# Designing a Minibinder Against a CutA Homolog

The target is a protein CutA homolog from Passerellidae; the sequence shown may be one domain of it. The binder is a 66-residue helical minibinder. Every structure and binding effect described here is a model's prediction, not a laboratory measurement.

Target sequence: MEGTAGTAGTAGTAGTAGTAGTAAGGGCGSGNGTAGGDRGDTAGDSAGDTGELSAAFVTCPNLSVATELARSLVQRRLAACVNVIPGVTSVYTWQGKLEEDSEVLLMIKTRSSRVPALSDFVRSHHPYEVPEVVALPVAQGNPPYLRWVRDSVPP

Starting binder sequence: NPENSPEAREKQDIVRMQLRFLGYALEDEEGAGKPRHPRAIASLIRKISRTMALLTPSQIRKVFEQ

Folding the sequences together gives this model.
């Protein structure tokens, strides 16, 4: 998995001493040089924060809500990156009836330690009374990208 | 000035965002020609009311001064 850090950047940029700067060419990880640059690969995580990451999911009624929540989450440093995924059909039973709604899904990458605050923010701002906020631990991933996520939000 | 405390500003920001979300839900209905988000509209009205109840009239007025 020791991906070539030199190519950690832009595909096709052969020979770049590309630390994560260009390695962050994926949308939410476009921070050049920071995620894979080894510059920030300092041990020294605090004892109260293991550096664990989570992918959190939030369902929104439409794109306008989803986009605004995504921007707020990033601006408040509750998330490193949020993918806004339209075209989702939510299927569930409500009051004895089968319901199908067209919705928009947020996939949120952040520190596991930030998830409680993220959940509180969504609960207070989201249009639904009981909004869906579900988080899963990130088991593994591209190390320079994961480092970028960790460095983008406070513990 | 206690009327402009960080806590008051946070509640005002919550209300502003929820009012925008209410507008988005109403626009979706107009464009679709039918109700699309009845539970969201009702929930937003309740949430906005609860948060505004925690603000003074002066603080509520400031919600609309942006």
């Amino acid at each position: 998995m020791e991906g070539t850090a030199g190519t950690a950047g832009t595909a096709g940029t052969a020979g770049t001493a590309g630390t994560a700067g260009t390695a962050a060419g994926g949308g939410c990880g476009s921070g050049n040089g920071t995620a894979g640059g080894d510059r920030g690969d300092t041990a020294g995580d605090s004892a109260g924060d293991t550096g664990e990451l989570s992918a959190a999911f939030v369902t929104c009624p439409n794109l306008s809500v989803a986009t605004e929540l995504a921007r707020s989450l990033v601006q408040r440093r509750l998330a490193a990156c949020v993918n806004v995924i339209p075209g989702v059909t939510s299927v569930y039973t409500w009051q004895g009836k089968l319901e199908e709604d067209s919705e928009v899904l947020l996939m949120i990458k952040t520190r596991s330690s930030r998830v409680p605050a993220l959940s509180d923010f969504v609960r207070s701002h989201h249009p639904y009374e009981v909004p869906e906020v579900v988080a899963l631990p990130v088991a593994q991933g591209n190390p320079p990208y994961l480092r970028w996520v960790r460095d983008s939000v406070p513990p | 000035n206690p009327e402009n405390s960080p806590e008051a500003r946070e509640k005002q920001d919550i209300v502003r965002m929820q009012l925008r979300f209410l507008g988005y839900a109403l626009e979706d209905e107009e464009g679709a020609g039918k109700p699309r988000h009845p539970r969201a509209i009702a929930s937003l009205i309740r949430k906005i009311s609860r948060t505004m109840a925690l603000l003074t009239p002066s603080q509520i007025r400031k919600v609309f001064e942006q």

## The site

The target offers a helical surface that includes Ser64, Val65, Glu68, Leu69 and Ser72, next to a segment running from Phe121 to Glu129. Tyr92 and Trp94 add aromatic surface, while Glu99, Glu100, Asp101, Glu103 and Glu129 make much of the edge acidic.

The binder meets this site mainly with helix 1 and helix 3. In the starting model, Phe21 on helix 1 sits among Val65, Leu69 and Pro127 of the target, and basic residues on helix 3 face the acidic edge. Each variant below is compared with the parent sequence, meaning the best design up to that point.

## 1. Phe21→Ala

The change is on helix 1 of the binder. In the parent sequence, Phe21 lies against the target's Val65, Glu68, Leu69, His125 and Pro127. The variant ranks far worse in the predictions, and the parent sequence is kept. The model no longer places the binder confidently, so no new contacts can be read. A likely reason is size: alanine is too small to cover the surface that the aromatic ring covers.

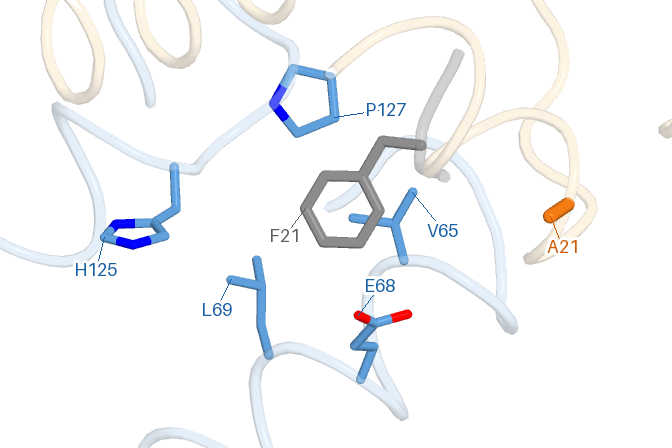
Phe21→Ala laid onto the earlier design's pose, with the old side chain in gray, the new one in orange and target residues Val65, Glu68, Leu69, His125 and Pro127 in blue. These views use one predicted model apiece and draw its polar contacts as dashes; the text goes by what most predictions agree on, which may be fewer bonds.

## 2. Ile14→Met with Ala25→Arg

Both changes are on helix 1. Ile14 rests against the target's Ser124 and His125, while Ala25 only grazes Asn62. By the model, this variant is far less likely to bind, and neither change is kept. Its placement on the target is uncertain, so the contacts offer no explanation, and the pair cannot be separated.

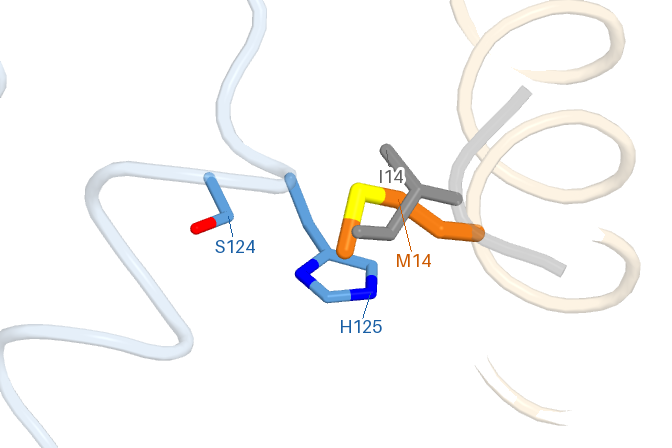
Ile14→Met, shown with target residues Ser124 and His125.

## 3. Tyr24→Asp with Arg39→Asn

Tyr24 on helix 1 lies against the target's Ser64 and Val65 and hydrogen-bonds to Glu68. Arg39 on helix 3 hydrogen-bonds to Tyr92, covers Trp94 and forms a salt bridge with Asp101. With both replaced, the variant is predicted to bind far worse; the parent sequence stands. No reliable pose emerges. Charge may contribute, since the pair adds an acid near Glu68 and removes a base facing Asp101, but the two effects are not isolated.

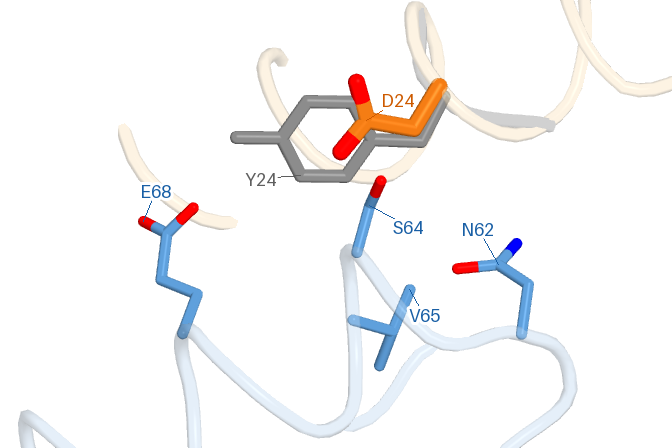
Tyr24→Asp laid onto the earlier design's pose, with target residues Asn62, Ser64, Val65 and Glu68.

## 4. Lys47→Arg

Lys47, on helix 3, hydrogen-bonds to the target backbone at Arg123, His126 and Tyr128 and lies along Glu129. The arginine variant ranks worse in the predictions, so lysine stays. Yet Arg47 keeps all these contacts and adds hydrogen bonds to the backbone of Ser124 and Pro127. The contacts therefore do not explain the result.

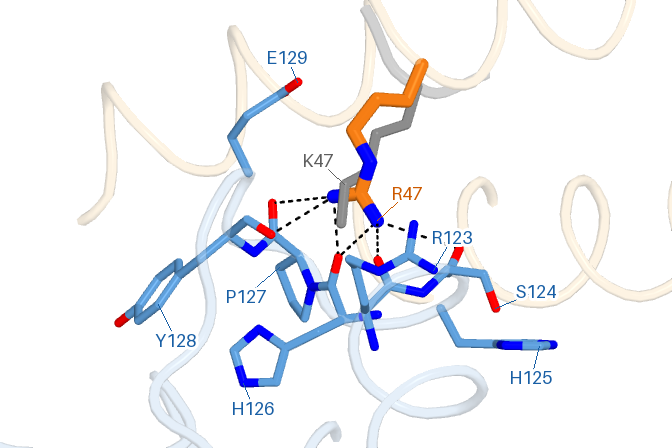
Lys47→Arg, shown with target residues Arg123, Ser124, His125, His126, Pro127, Tyr128 and Glu129.

## 5. Lys47→Phe

The same lysine, with the same backbone hydrogen bonds and contact with Glu129, is now replaced by an aromatic residue. The model expects far worse binding, and the change is dropped. The pose is not dependable. Phenylalanine's side chain has neither the charge nor the hydrogen-bonding ability of lysine, which probably matters beside exposed backbone and an acid.

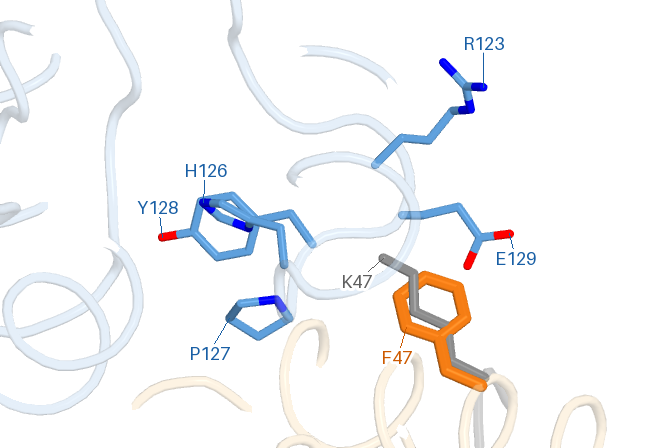
Lys47→Phe, shown with target residues Arg123, His126, Pro127, Tyr128 and Glu129.

## 6. Ile14→Gln with Lys34→Asn

Ile14 touches the target's Ser124 and His125; Lys34, in the loop before helix 3, has no lasting contact. This variant ranks better in the predictions, and both changes are carried forward.

Gln14 keeps His125 but not Ser124. Asn34 now meets Asp101 and hydrogen-bonds to the backbone of Ser102. Nearby, Pro35 reaches Glu99 and Arg36 reaches Tyr92, while His37 loses Pro61 and Lys47 loses its packing against Glu129. The new loop contacts may help, but the credit cannot be divided between the two changes.

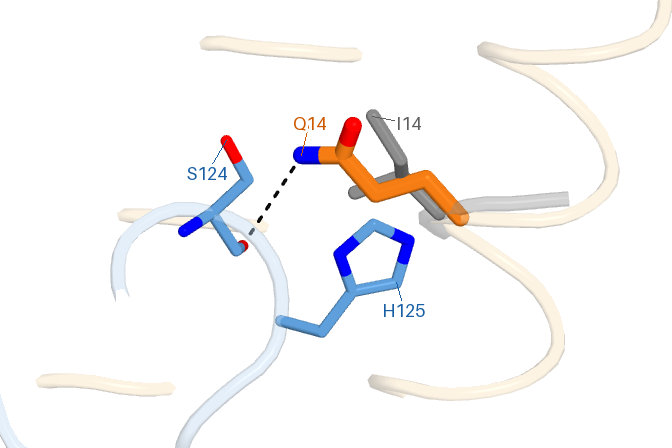
Ile14→Gln, shown with target residues Ser124 and His125.

## 7. Phe21→Ala, in the new parent sequence

The change from variant 1 is repeated beside Gln14 and Asn34. Phe21 still covers the target's Val65, Glu68, Leu69, His125 and Pro127. Once more the variant is predicted to bind far worse, and phenylalanine remains. The model again fails to settle on a pose, which fits the earlier inference that alanine leaves too much surface uncovered.

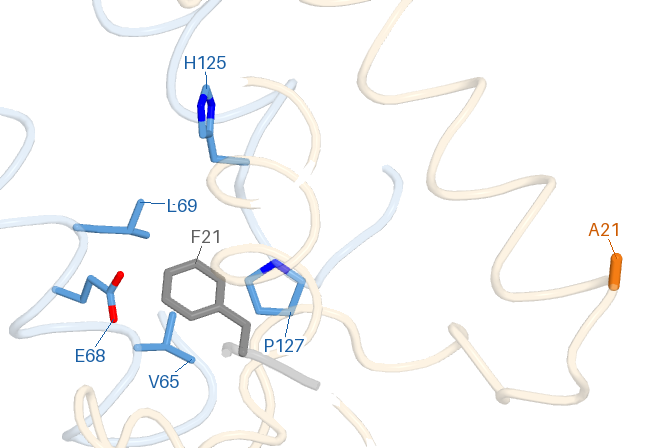
Phe21→Ala laid onto the earlier design's pose, with target residues Val65, Glu68, Leu69, His125 and Pro127.

## 8. Gln14→Ser

Gln14 sits against the target's His125. Shortened to serine, the variant is far less likely to bind, by the model, and glutamine is retained. The binder's placement becomes unreliable. Serine is also polar, so the likelier problem is its shorter reach toward His125.

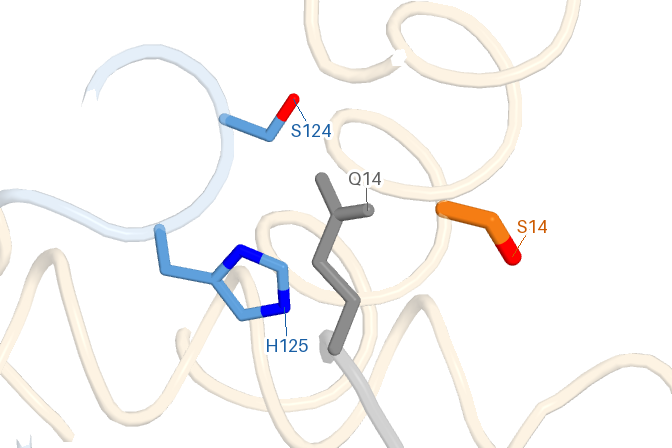
Gln14→Ser laid onto the earlier design's pose, with target residues Ser124 and His125.

## 9. Pro35→Asn

Pro35, in the loop before helix 3, lies against the target's Glu99. The asparagine variant ranks far worse in the predictions, leaving the parent sequence unchanged. There is no trustworthy pose to inspect, and the loss of one modest contact does not account for so large a drop.

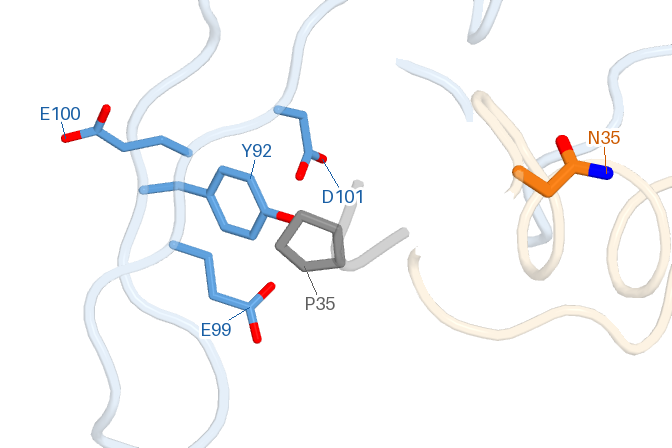
Pro35→Asn laid onto the earlier design's pose, with target residues Tyr92, Glu99, Glu100 and Asp101.

## 10. Ala25→Val

Ala25, near the end of helix 1, makes no lasting contact with the target. With valine there, the variant is predicted to bind far better, and the change is carried forward. Val25 now rests against Pro127. Tyr24 gains contact with Glu68 and a hydrogen bond from its own backbone to Asn62, while Met17 loses Glu68. The larger nonpolar side chain plausibly suits Pro127.

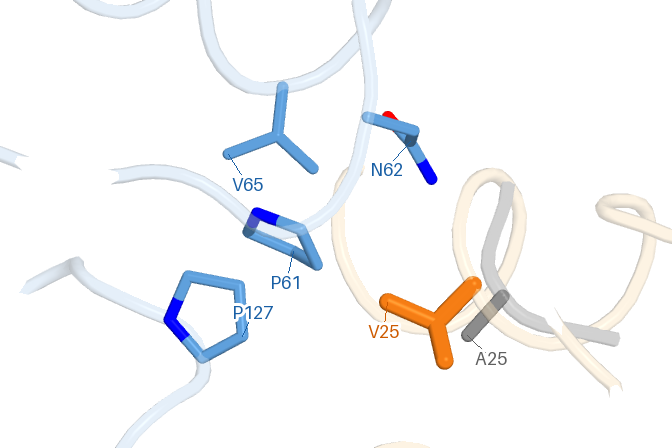
Ala25→Val, shown with target residues Pro61, Asn62, Val65 and Pro127.

## 11. Gln18→Leu

Gln18, on helix 1, hydrogen-bonds to the target backbone at Ser124. Its replacement by leucine ranks better in the predictions and joins the parent sequence. Leu18 lies against His125, and Gln14 now makes the hydrogen bond to the backbone of Ser124. Lys47 regains Glu129, though Val25 loses Pro127. A reasonable inference is that leucine adds nonpolar contact while Gln14 preserves the polar one.

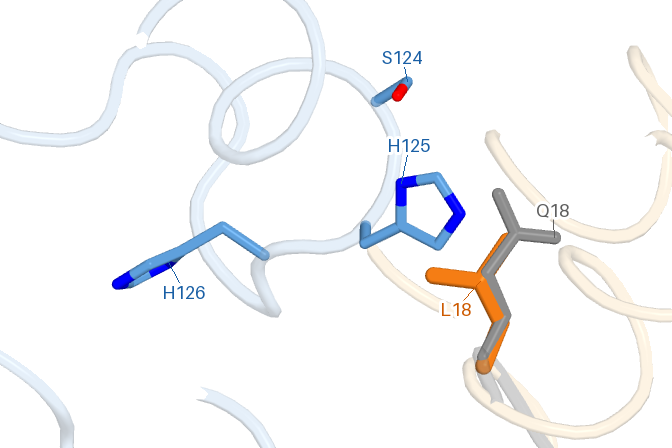
Gln18→Leu, with the old binder laid onto the new pose and target residues Ser124, His125 and His126.

## 12. Phe21→Trp

Phe21 still covers the target's Val65, Glu68, Leu69, His125 and Pro127. The tryptophan variant is predicted to bind worse, so it is set aside. Trp21 retains most of this surface, adds His126 and hydrogen-bonds to the backbone of His125. The contacts alone do not explain the decline; the larger ring system may simply fit less well.

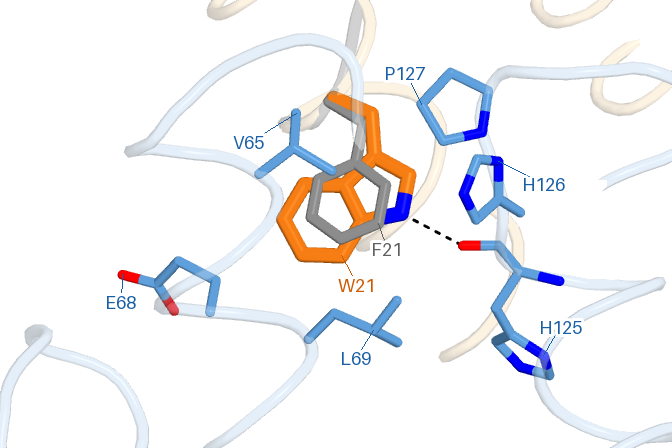
Phe21→Trp, shown with target residues Val65, Glu68, Leu69, His125, His126 and Pro127.

## 13. Arg39→Asn

In the current parent sequence, Arg39 lies against the target's Trp94 and forms a salt bridge with Glu99. Changed alone this time, it gives a variant that ranks far worse in the predictions; arginine is kept. Asn39 has no lasting contact. Asn34 loses its hydrogen bond to Ser102 and Arg36 its contacts with Asp101, despite small gains by Met17, Val25 and Pro35. Asparagine is shorter and uncharged, a likely handicap beside Glu99.

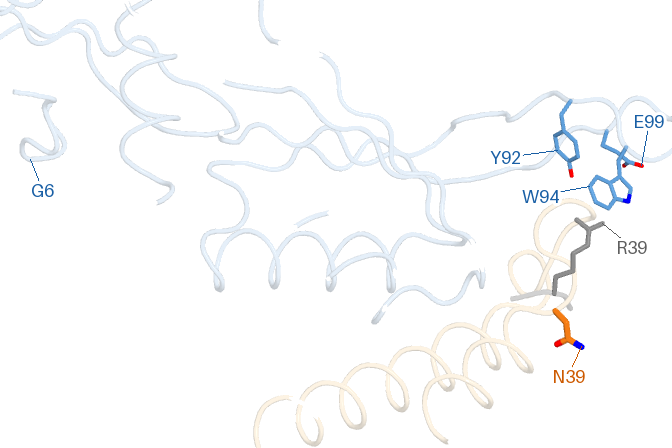
Arg39→Asn, shown with target residues Gly6, Tyr92, Trp94 and Glu99.

## 14. Arg20→Ile with Phe21→Tyr

Arg20 pairs with the target's Glu68 through a salt bridge, and neighbouring Phe21 fills its usual place against Val65, Glu68, Leu69, His125 and Pro127. The double variant is less likely to bind, by the model, and neither change is kept. Ile20 makes no steady contact. Tyr21 gains His126 but loses Leu69, and Tyr24 loses its hydrogen bond to Glu68. Losing the positive charge near Glu68 may hurt, though the share of each change is unknown.

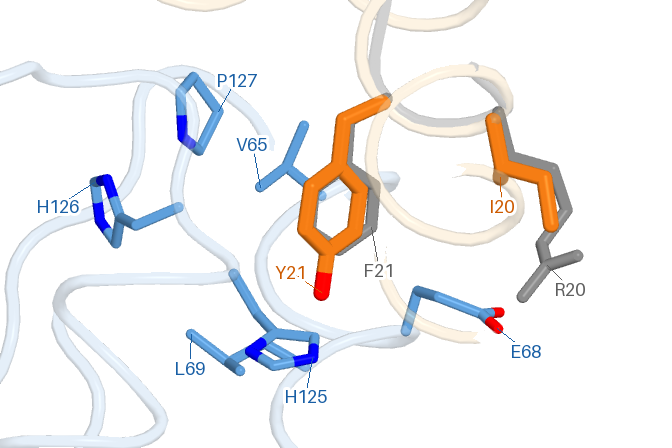
Arg20→Ile and Phe21→Tyr, shown with target residues Val65, Glu68, Leu69, His125, His126 and Pro127.

## 15. Leu44→Phe

Leu44, on helix 3, rests against the target's Pro127. The phenylalanine variant is predicted to bind far worse, and leucine stays. Phe44 keeps Pro127 and adds His126, but Phe21 loses Pro127, Ser43 loses Tyr128 and Lys47 loses its packing against Glu129. The bulkier ring may crowd its neighbours.

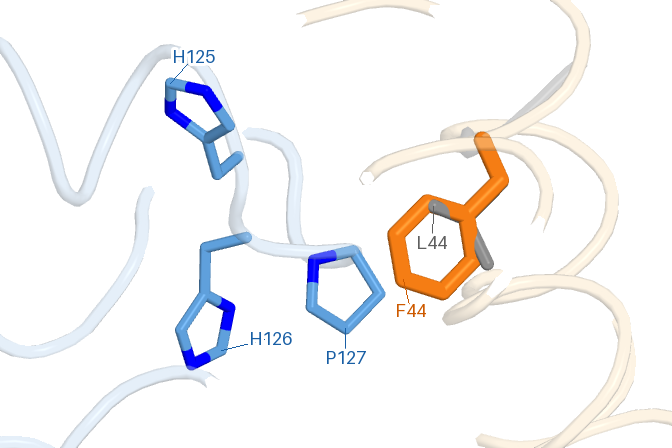
Leu44→Phe, shown with target residues His125, His126 and Pro127.

## 16. Met17→Gln with Arg39→Lys

Met17 on helix 1 lies against the target's Phe121 and His125; Arg39 covers Trp94 and pairs with Glu99. Together, the changes rank far worse in the predictions, and the parent sequence is unchanged. Gln17 hydrogen-bonds to Glu68 and Ser72 and keeps His125, but loses Phe121. Lys39 has only a faint contact with Trp94 and no salt bridge with Glu99. Keeping the positive charge at position 39 does not rescue this pair, but the cause cannot be assigned to either change.

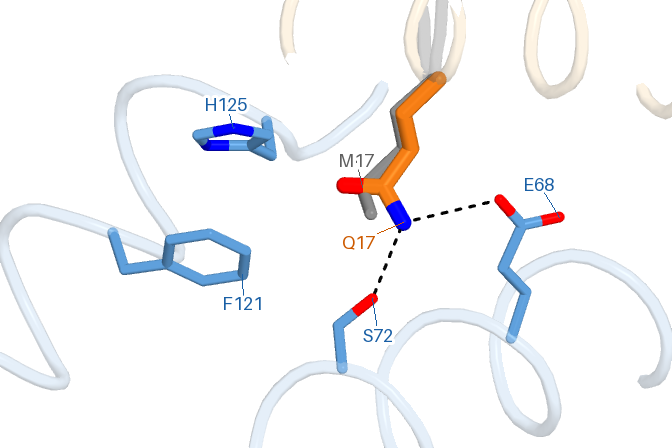
Met17→Gln, shown with target residues Glu68, Ser72, Phe121 and His125.

## The final sequence

The best design is variant 11, which combines Ile14→Gln, Lys34→Asn, Ala25→Val and Gln18→Leu. It is predicted to bind far better than the starting sequence, in a confidently modelled pose.

Final binder sequence: NPENSPEAREKQDQVRMLLRFLGYVLEDEEGAGNPRHPRAIASLIRKISRTMALLTPSQIRKVFEQ

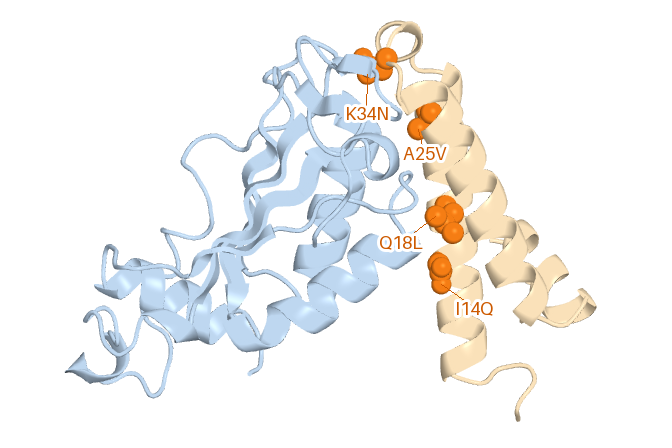
The whole final complex, with the target in pale blue, the binder in pale orange and the side chains that differ from the start as orange spheres.

## What this target wants from a binder

The predictions favor a phenylalanine at position 21, set against Val65, Leu69 and Pro127. Alanine ranks far worse there in two backgrounds, tryptophan ranks worse, and tyrosine ranks worse in company with another change. Around it, they favor valine at 25, leucine at 18 and leucine rather than phenylalanine at 44.

At position 14, glutamine is favored over serine, although its advantage over isoleucine was seen only together with Asn34. Proline is favored over asparagine at 35.

Toward the acidic edge, the predictions favor arginine at 39, where asparagine alone ranks far worse; lysine was tried only alongside Met17→Gln. Lysine is favored at 47, over arginine and especially over phenylalanine. Arg20 and Tyr24 both engage Glu68, but their changes were never isolated. Ser43, Arg46 and Arg50 contact Glu129 in the final model, yet were not varied, so their importance remains an inference.

In short, the predictions favor a well-fitted nonpolar core on helix 1, a long polar side chain near Ser124 and His125, and basic residues facing the target's acids. They disfavor shrinking Phe21 or Gln14, enlarging Leu44, and giving up the positive charge at 39 or 47.